# Side-chain changes in a minibinder against a cupin barrel protein

The target is Cupin 2 conserved barrel domain-containing protein.

Target sequence: MAQDEPQASHYPSFRRIVTGHSPTGEAIVESDKQLVPYDPLSETQSPATAESMLAFTTLWSMNLSAFPINANEQCIMHRTLTVDFGILLDGEVELELDNGVRTKMKQHDLVVQRGTIHAWHNPGPGKARMMFILVAAQPLQFGDKVLKPSELPINPDGSLSET

Starting binder sequence: MDVLVKLILTIQDIEPGKPPEPVEVKIYELDEDNSILNQEFGEVPDEDDEDGNKVWVHTPQFKLTQTDEEANLTVTIMQYRKKKEN

Co-folded model of the target and the binder:
Amino acid sequence: MAQDEPQASHYPSFRRIVTGHSPTGEAIVESDKQLVPYDPLSETQSPATAESMLAFTTLWSMNLSAFPINANEQCIMHRTLTVDFGILLDGEVELELDNGVRTKMKQHDLVVQRGTIHAWHNPGPGKARMMFILVAAQPLQFGDKVLKPSELPINPDGSLSET
Amino acid sequence: MDVLVKLILTIQDIEPGKPPEPVEVKIYELDEDNSILNQEFGEVPDEDDEDGNKVWVHTPQFKLTQTDEEANLTVTIMQYRKKKEN
């Protein structure tokens, strides 16, 4: 018996890639899932349909206390890592983590980067465009190893760099 | 006692074979109060139905919501219908 599929929502769904660290501190993809938009006005937050006025997709939830402002001076003295939320707006990119493994992304794929070292590659031939929202996070520590923040064209305090 | 959260919104272009280059950067600070950041992303093409009537097309937005007493941050993609104006 063929499985009935829900009617496709008028609201496109999003693929979410979540990165994190292996037990030994290597940057890895922890999950790669297709998310289903839901109607926040429905009684049970049902999947959004063409009749829905709006649709929500929860990208990530996190407890900000896991970024302890009250950590001892050693933790505070390390550079703050970011949790990055990203979307590929146009073109194609490949996300490289540790060990040279690349994950290909297409338009409107989402990424949650949990303080992982990474590189973005554009295999071409055209320009790619991404939007990121970065949230400051405490440095991550694995054994004796402390991971460094990503470099940004922004001052460590989050202000714009001046020319 | 405040929990200070900094948000950096940036749009970056990536030419083939080159590293990302920021083309837009905005910076926000949040405190212990609830804060919301709406940022549109992507372009959704205009569409007409089979009879040429204007239909709503939707541009997704990031929405960040901090719940107060538990210091939780939820990042939500919002999509909603938007009437096309003539």
């Amino acid at each position: 018996m063929a499985q009935d599929e829900p009617q496709a929502s008028h609201y496109p769904s999003f693929r979410r890639i979540v990165t994190g660290h292996s037990p030994t501190g290597e940057a890895i993809v922890e999950s790669d899932k297709q998310l289903v938009p839901y109607d926040p006005l429905s009684e049970t937050q049902s999947p959004a349909t063409a009749e829905s006025m709006l649709a929500f997709t929860t990208l990530w939830s996190m407890n900000l206390s896991a970024f302890p402002i009250n950590a001892n001076e050693q933790c505070i003295m390390h550079r703050t890592l970011t949790v990055d939320f990203g979307i590929l707006l146009d073109g194609e990119v490949e996300l490289e983590l540790d060990n040279g493994v690349r994950t290909k992304m297409k338009q409107h794929d989402l990424v949650v980067q949990r303080g992982t070292i990474h590189a973005w590659h554009n295999p071409g031939p055209g320009k790619a465009r991404m939007m990121f929202i970065l949230v400051a996070a405490q440095p991550l520590q694995f054994g004796d190893k402390v991971l460094k923040p990503s470099e940004l064209p922004i001052n460590p305090d989050g202000s714009l760099s001046e020319t | 006692m405040d929990v200070l959260v900094k948000l950096i919104l940036t749009i970056q272009d990536i030419e083939p074979g080159k590293p990302p280059e920021p083309v837009e950067v905005k910076i926000y600070e949040l405190d212990e109060d609830n804060s919301i950041l709406n940022q549109e992303f992507g372009e959704v093409p205009d569409e007409d139905d089979e009879d040429g009537n204007k239909v709503w097309v939707h541009t997704p937005q990031f929405k960040l919501t901090q719940t107060d007493e538990e210091a939780n941050l939820t990042v939500t993609i919002m999509q909603y219908r938007k009437k096309k104006e003539n």

All structures and binding changes described here are computed predictions, not measurements.

## Round 1: lysine in place of Ile11

Here lysine is examined in place of Ile11, a residue of the binder's first strand that rests against the target's Arg129 and Met131. Predicted binding is greatly diminished relative to the reference (the best design so far, here the starting one). No reliable bound arrangement emerges, probably because a positive charge replaces a nonpolar contact beside Arg129.

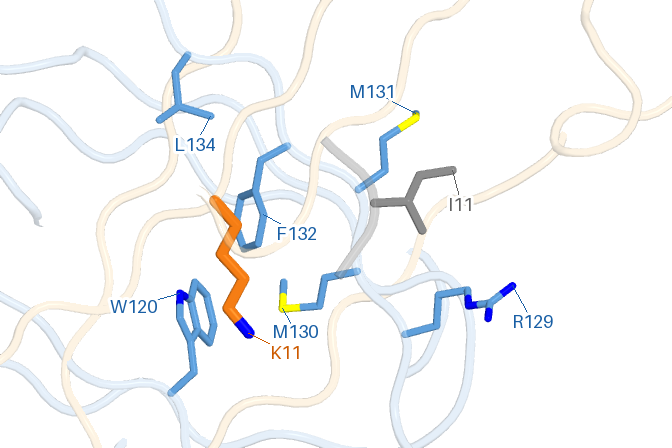
Lysine (orange) in place of Ile11 (gray), overlaid on the reference pose, with target residues in blue, including Arg129 and Met131. Here and below, any dashes link polar atoms that lie close in one sampled model; the text goes by what most predictions agree on, which may be fewer bonds.

## Round 2: valine in place of Ile14, tyrosine in place of Phe62

The binder's Ile14, in strand 1, contacts the target's Asn122, Ala128 and Met130, while Phe62, in strand 4, meets the target's Leu59, Ile87, Met131 and Ile133. With valine and tyrosine, binding is expected to be far looser than in the reference.

Val14 keeps the backbone hydrogen bonds but loses Met130, and Tyr62 retains only Ile87 and Met131. The binder shifts, and its Phe41 loses packing too. A shorter side chain, a hydroxyl on a nonpolar surface, or both could be responsible.

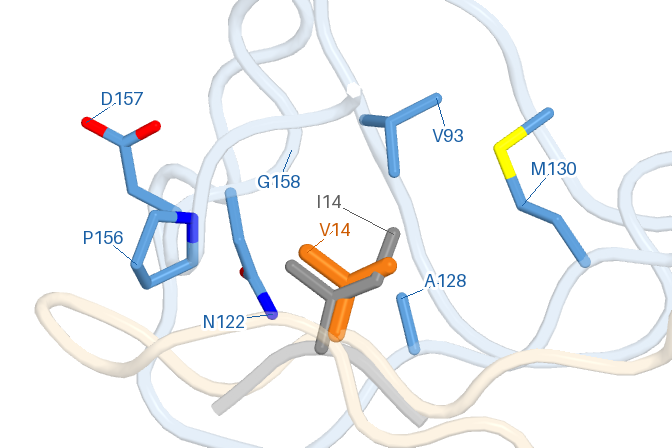
Valine in place of Ile14, near the target's Asn122, Ala128 and Met130.

## Round 3: serine in place of Ala71

Ala71, in the binder's fifth strand, pairs with the backbone of the target's Leu64. By the calculation, serine here appears neutral. The hydrogen bond persists, presumably because it needs no particular side chain.

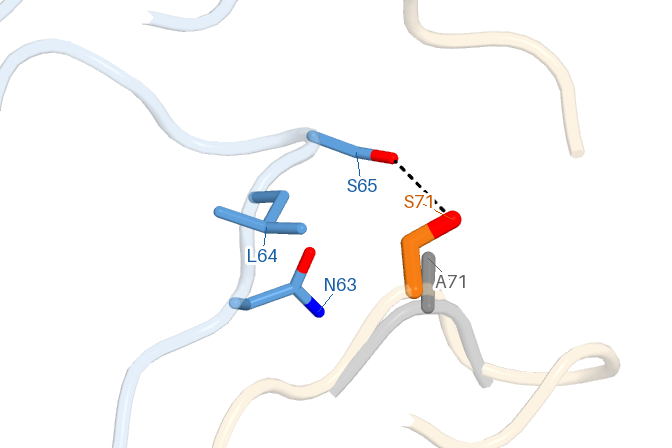
Serine in place of Ala71, beside the target's Asn63, Leu64 and Ser65.

## Round 4: glutamine in place of Ala71

Glutamine puts a longer side chain at the same binder position, opposite the target's Leu64. In its presence, modelled binding appears unaffected. The backbone gains a hydrogen bond to the target's Ser65, while the binder's His58 and its own Leu64 lose packing. The position seems tolerant, but neither change is kept.

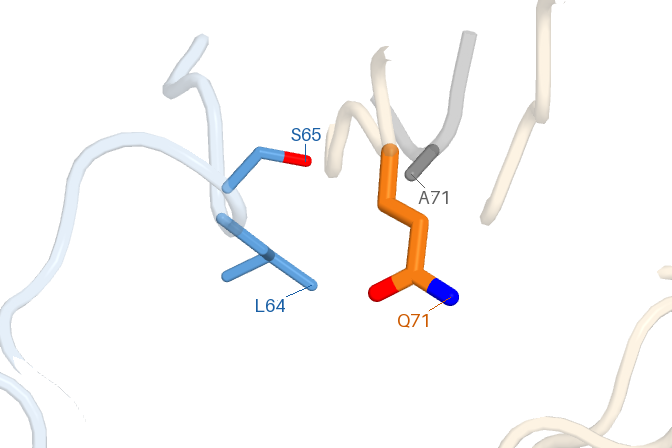
Glutamine in place of Ala71, beside the target's Leu64 and Ser65.

## Round 5: phenylalanine in place of Ile11, methionine in place of Arg81

The binder's Ile11 lies against the target's Arg129 and Met131. Its Arg81, in strand 5, rests on the target's Tyr11 and bonds to the target backbone at Ala50 and Met53. Phenylalanine and methionine are evaluated together, and the prediction is strongly unfavorable. The binder cannot be placed reliably; crowding by the ring and loss of arginine's polar contact are both plausible causes.

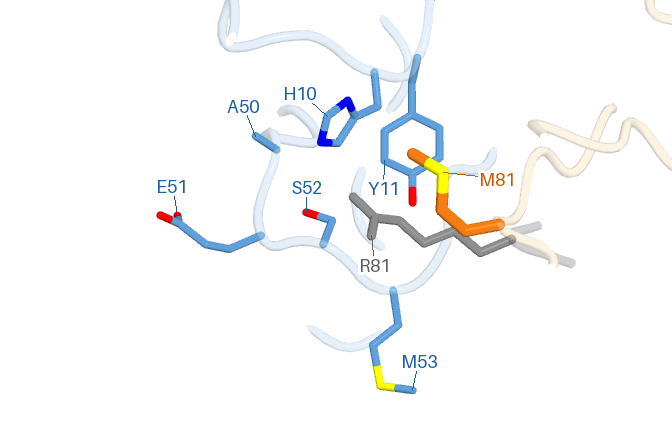
Methionine in place of Arg81, near the target's Tyr11, Ala50 and Met53.

## Round 6: tyrosine in place of Ile14

Here tyrosine is examined in place of the binder's Ile14, which nestles against the target's Asn122 and Met130. Computed binding is sharply diminished, and no dependable complex results. The site probably suits a medium-sized aliphatic group better than a bulky ring with a polar tip.

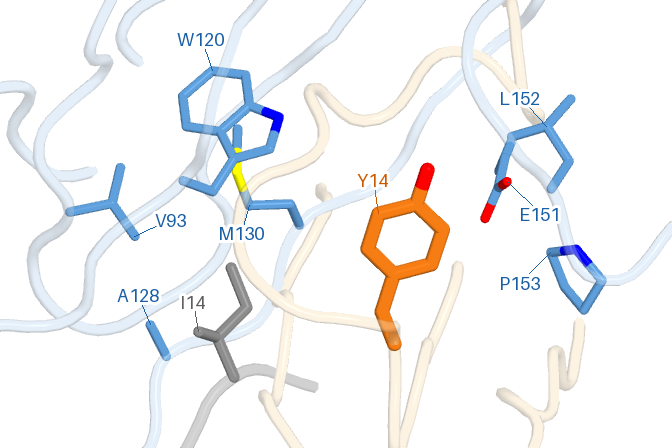
Tyrosine in place of Ile14, overlaid on the reference pose near the target's Val93, Trp120, Ala128 and Met130.

## Round 7: lysine in place of Asp13, valine in place of Ile27

Asp13, in the binder's first strand, forms salt bridges with the target's Lys127 and Arg129; Ile27, in its second, makes no lasting target contact. The variant with lysine and valine is predicted to bind far more loosely than the reference.

Neither new residue holds a contact. The binder shifts, and its Ile8 loses backbone pairing with the target's Leu134. Charge reversal beside two basic residues is the likelier cause, although it is not tested alone.

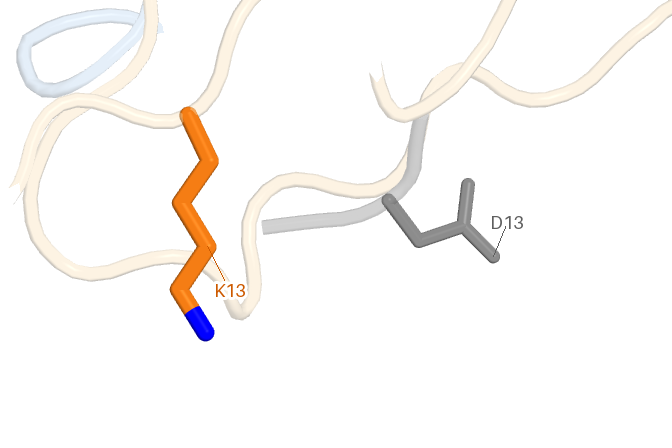
Lysine in place of Asp13, with the old binder overlaid on the new pose and no target residue near enough to draw.

## Round 8: tyrosine in place of Glu70, proline in place of Arg81

Glu70, in a binder loop, grazes the target's Asn63, and the binder's Arg81 engages the target's Tyr11, Ala50 and Met53. By the calculation, tyrosine and proline together appear to boost binding, and this variant becomes the reference.

Tyr70 only brushes the target's Asn63 and Ser65, while Pro81 keeps Tyr11 but forfeits the hydrogen bonds. Elsewhere some packing is lost, but the binder's Asp2 and Leu4 now pair with the target backbone at Leu140 and Gln138. This longer pairing may supply the gain, though the local contacts do not explain how it arises.

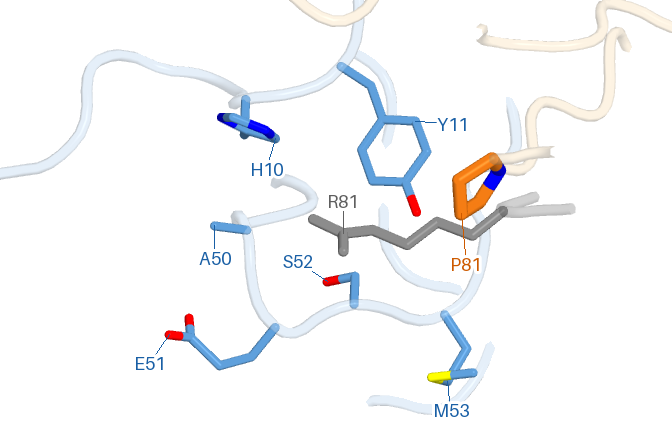
Proline in place of Arg81, near the target's Tyr11, Ala50 and Met53.

## Round 9: arginine in place of Pro81

The binder's Pro81, which leans on the target's Tyr11, reverts to arginine. With this change, predicted binding appears unaffected, and the reference keeps proline. The arginine merely skims the target's Ala50. Since either residue serves, the preceding gain probably owes more to Tyr70.

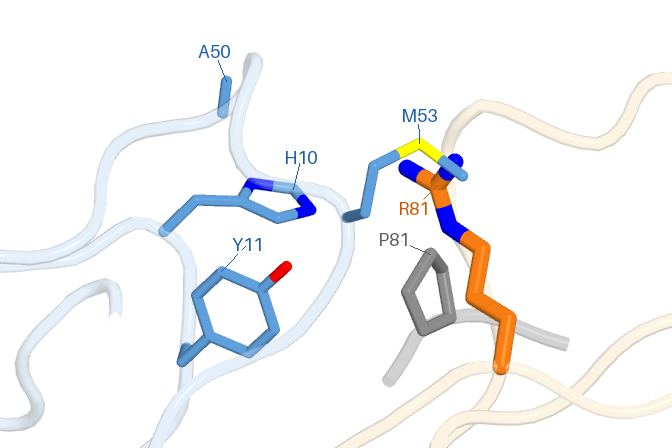
Arginine in place of Pro81, near the target's Tyr11 and Ala50.

## Round 10: phenylalanine in place of Met78

Met78, in the binder's fifth strand, lies across the target's Leu54 and Phe56. Phenylalanine is evaluated here, and the computed verdict is neutral, so methionine stays. The ring contacts only Phe56, suggesting that aromatic character offers no net advantage.

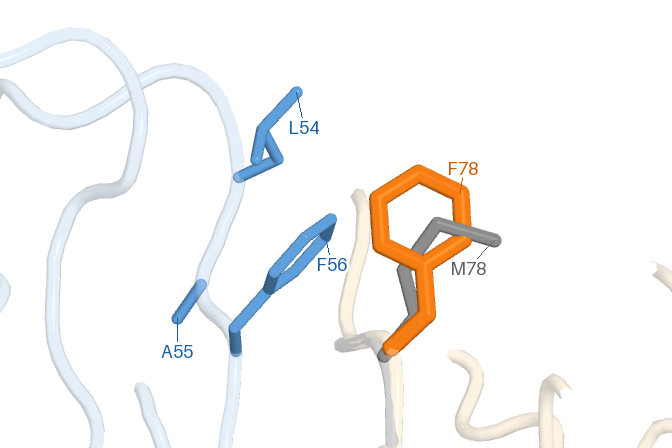
Phenylalanine in place of Met78, beside the target's Leu54 and Phe56.

## Round 11: isoleucine in place of Val3, lysine in place of Glu15

Here isoleucine and lysine are examined together. Val3, in the binder's first strand, lightly touches the target's Leu64 and Gln138 to Leu140; Glu15, in the following loop, rests on the target's Lys127. Predicted binding is greatly diminished, leaving no trustworthy bound structure. Repulsion between the new lysine and Lys127 is a reasonable inference, but the isoleucine may contribute.

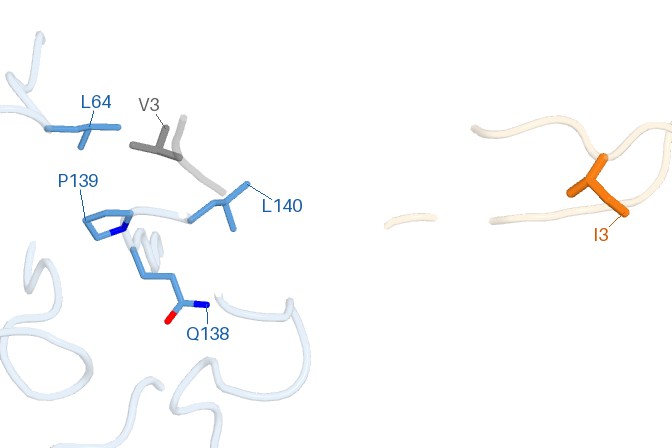
Isoleucine in place of Val3, overlaid on the reference pose near the target's Leu64, Gln138, Pro139 and Leu140.

## Round 12: lysine in place of Asp2

Asp2, in the binder's first strand, both packs against the target's Leu140 and pairs with its backbone. With lysine, binding is expected to be tighter, and the change enters the reference. Lys2 keeps only the backbone bond, while the binder's Ala71 gains packing against the target's Leu64. These small differences do not clearly explain the improvement.

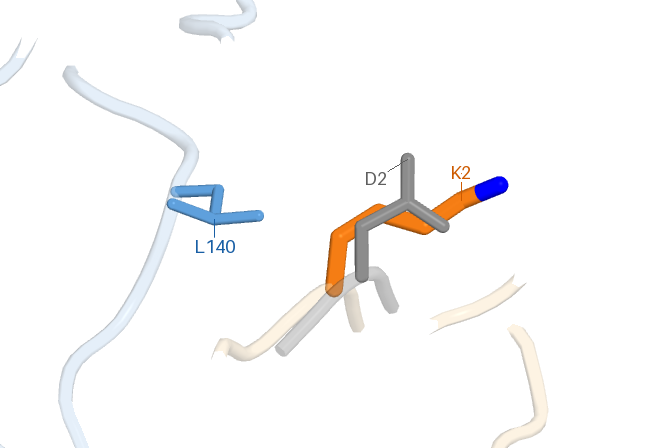
Lysine in place of Asp2, beside the target's Leu140.

## Round 13: isoleucine in place of Trp56, arginine in place of Pro81

Trp56, in the binder's fourth strand, covers the target's His10, Tyr11 and Pro12 and bonds to the His10 backbone. The binder's Pro81 now only grazes the target's Tyr11 and Met53. In the model, isoleucine and arginine appear to strengthen binding, and both are carried forward.

Ile56 retains Tyr11 and Pro12. Arg81 packs against Tyr11 and hydrogen-bonds to it and to the target backbone at Ala50 and Ser52. Because arginine alone is neutral in round 9, the smaller residue at 56 may be giving it room to engage.

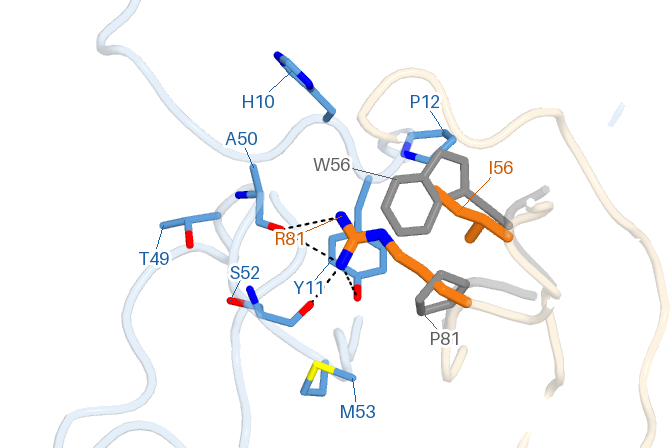
Isoleucine in place of Trp56 and arginine in place of Pro81, near the target's Tyr11, Pro12, Ala50 and Ser52.

## Round 14: leucine in place of Phe41, threonine in place of Ile77

Phe41, in the binder's third strand, sits among the target's Phe14, Ile87, Leu89, His108 and Met131. Ile77, in its fifth, meets the target's Phe14 and Leu110 and pairs with Thr57. In the presence of leucine and threonine, modelled binding appears diminished.

Leu41 loses Phe14 and His108, and Thr77 trades Leu110 for packing against the target's Thr57 and Leu59. Both changes plausibly thin the nonpolar cover around Phe14.

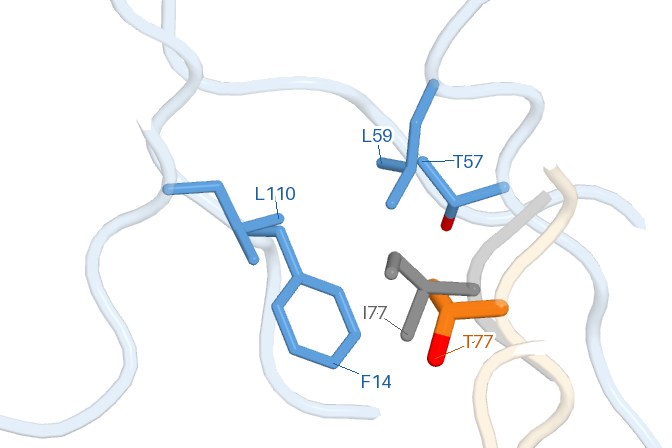
Threonine in place of Ile77, among the target's Phe14, Thr57, Leu59 and Leu110.

## Round 15: methionine in place of Leu4, leucine in place of Pro60

Leu4, in the binder's first strand, pairs with the target's Gln138 and touches its Leu140 and Pro149. Pro60, in the fourth strand, skims the target's Ile87 and Met131. Methionine and leucine are evaluated jointly, and the prediction is favorable, so both join the reference.

Met4 keeps Gln138 and Leu140, while Leu60 lightly meets the target's Leu59, Ile87 and Ile133. The contacts explain little. Removing a proline may regularize the strand, but neither change is isolated.

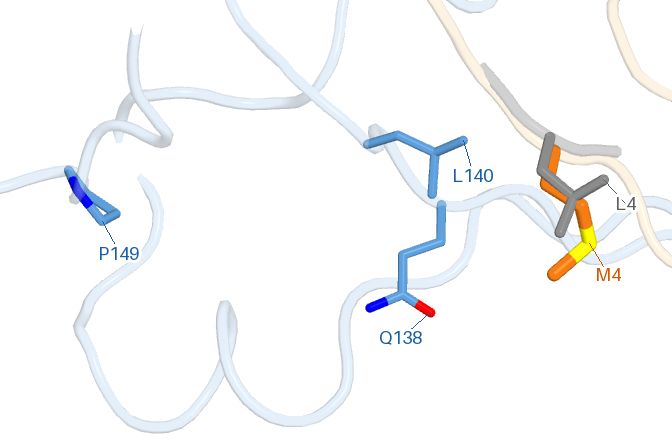
Methionine in place of Leu4, near the target's Gln138, Leu140 and Pro149.

## Round 16: glycine in place of Glu47, tryptophan in place of Asn72

Here glycine and tryptophan are examined. Glu47, in a binder loop, brushes the target's His10, and Asn72, in strand 5, hydrogen-bonds to the target's Ser61. Predicted binding is essentially unaffected, and the reference stands. Gly47 has no stable contact, while Trp72 lies against the target's Met62 and Asn63, perhaps offsetting the lost hydrogen bond.

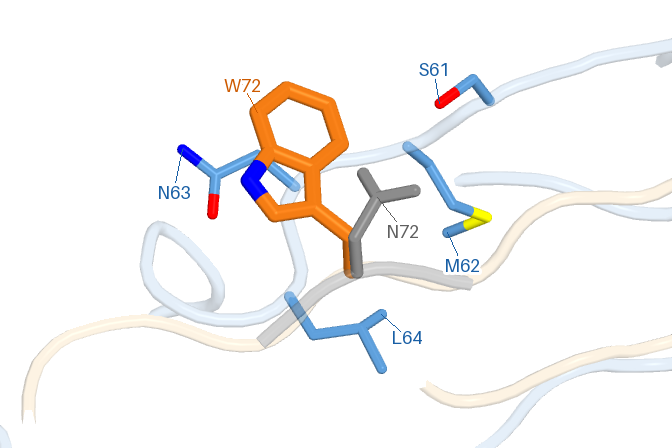
Tryptophan in place of Asn72, beside the target's Ser61, Met62 and Asn63.

## Round 17: leucine in place of Phe41, valine in place of Met78

The binder's Phe41 contacts the target's Phe14, Ile87, His108 and Met131, and the binder's Met78 rests on the target's Phe56. With leucine and valine, binding is expected to be looser than in the reference. Val78 keeps Phe56, but Leu41 again loses Phe14 and His108. The repetition suggests that the ring's reach matters, although leucine is never tried alone.

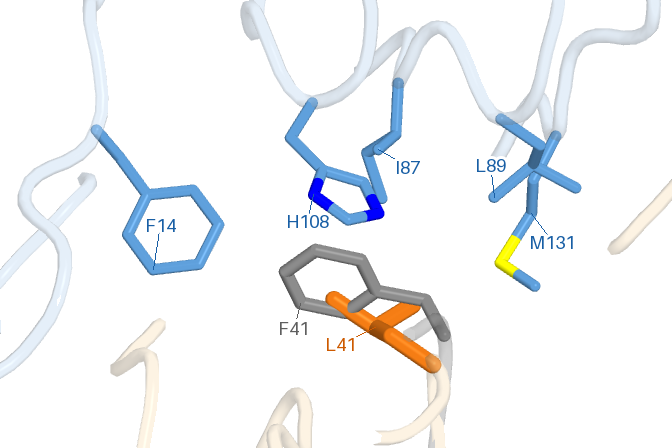
Leucine in place of Phe41, among the target's Phe14, Ile87, His108 and Met131.

## The resulting design and what the target wants

The best design is that of round 15, with a confidently modelled interface and far better predicted binding than the start. It differs from the start by Lys2, Met4, Ile56, Leu60 and Tyr70.

Final binder sequence: MKVMVKLILTIQDIEPGKPPEPVEVKIYELDEDNSILNQEFGEVPDEDDEDGNKVIVHTLQFKLTQTDEYANLTVTIMQYRKKKEN

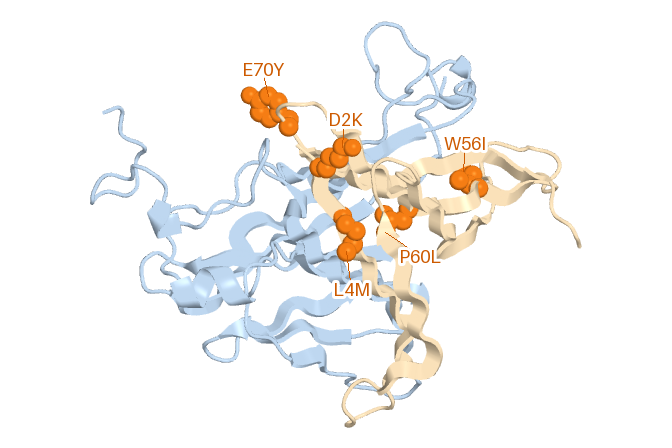
The final complex, with the target pale blue, the binder pale orange and side chains that differ from the start as orange spheres.

The predictions favor a binder that pairs backbone to backbone with two stretches of the target: strand 1 along Ala128 to Leu140, and strand 5 along Ala55 to Ser65. They favor nonpolar side chains on this framework, with isoleucine at binder positions 11 and 14 and, on the evidence of paired changes, phenylalanine at 41 and 62 and isoleucine at 77. Acidic residues at binder positions 13 and 15 appear to suit the basic patch formed by the target's Lys127 and Arg129, while Ile56 combined with Arg81 suits the region around the target's Tyr11.

Binder positions 71, 72 and 78 tolerate some variety, and Lys2, Tyr70 and the pairing of Met4 with Leu60 are favored for reasons the contacts leave unclear. The predictions disfavor variants that put lysine near the target's basic patch, bulky rings at binder positions 11 or 14, or smaller or more polar side chains against the target's hydrophobic face.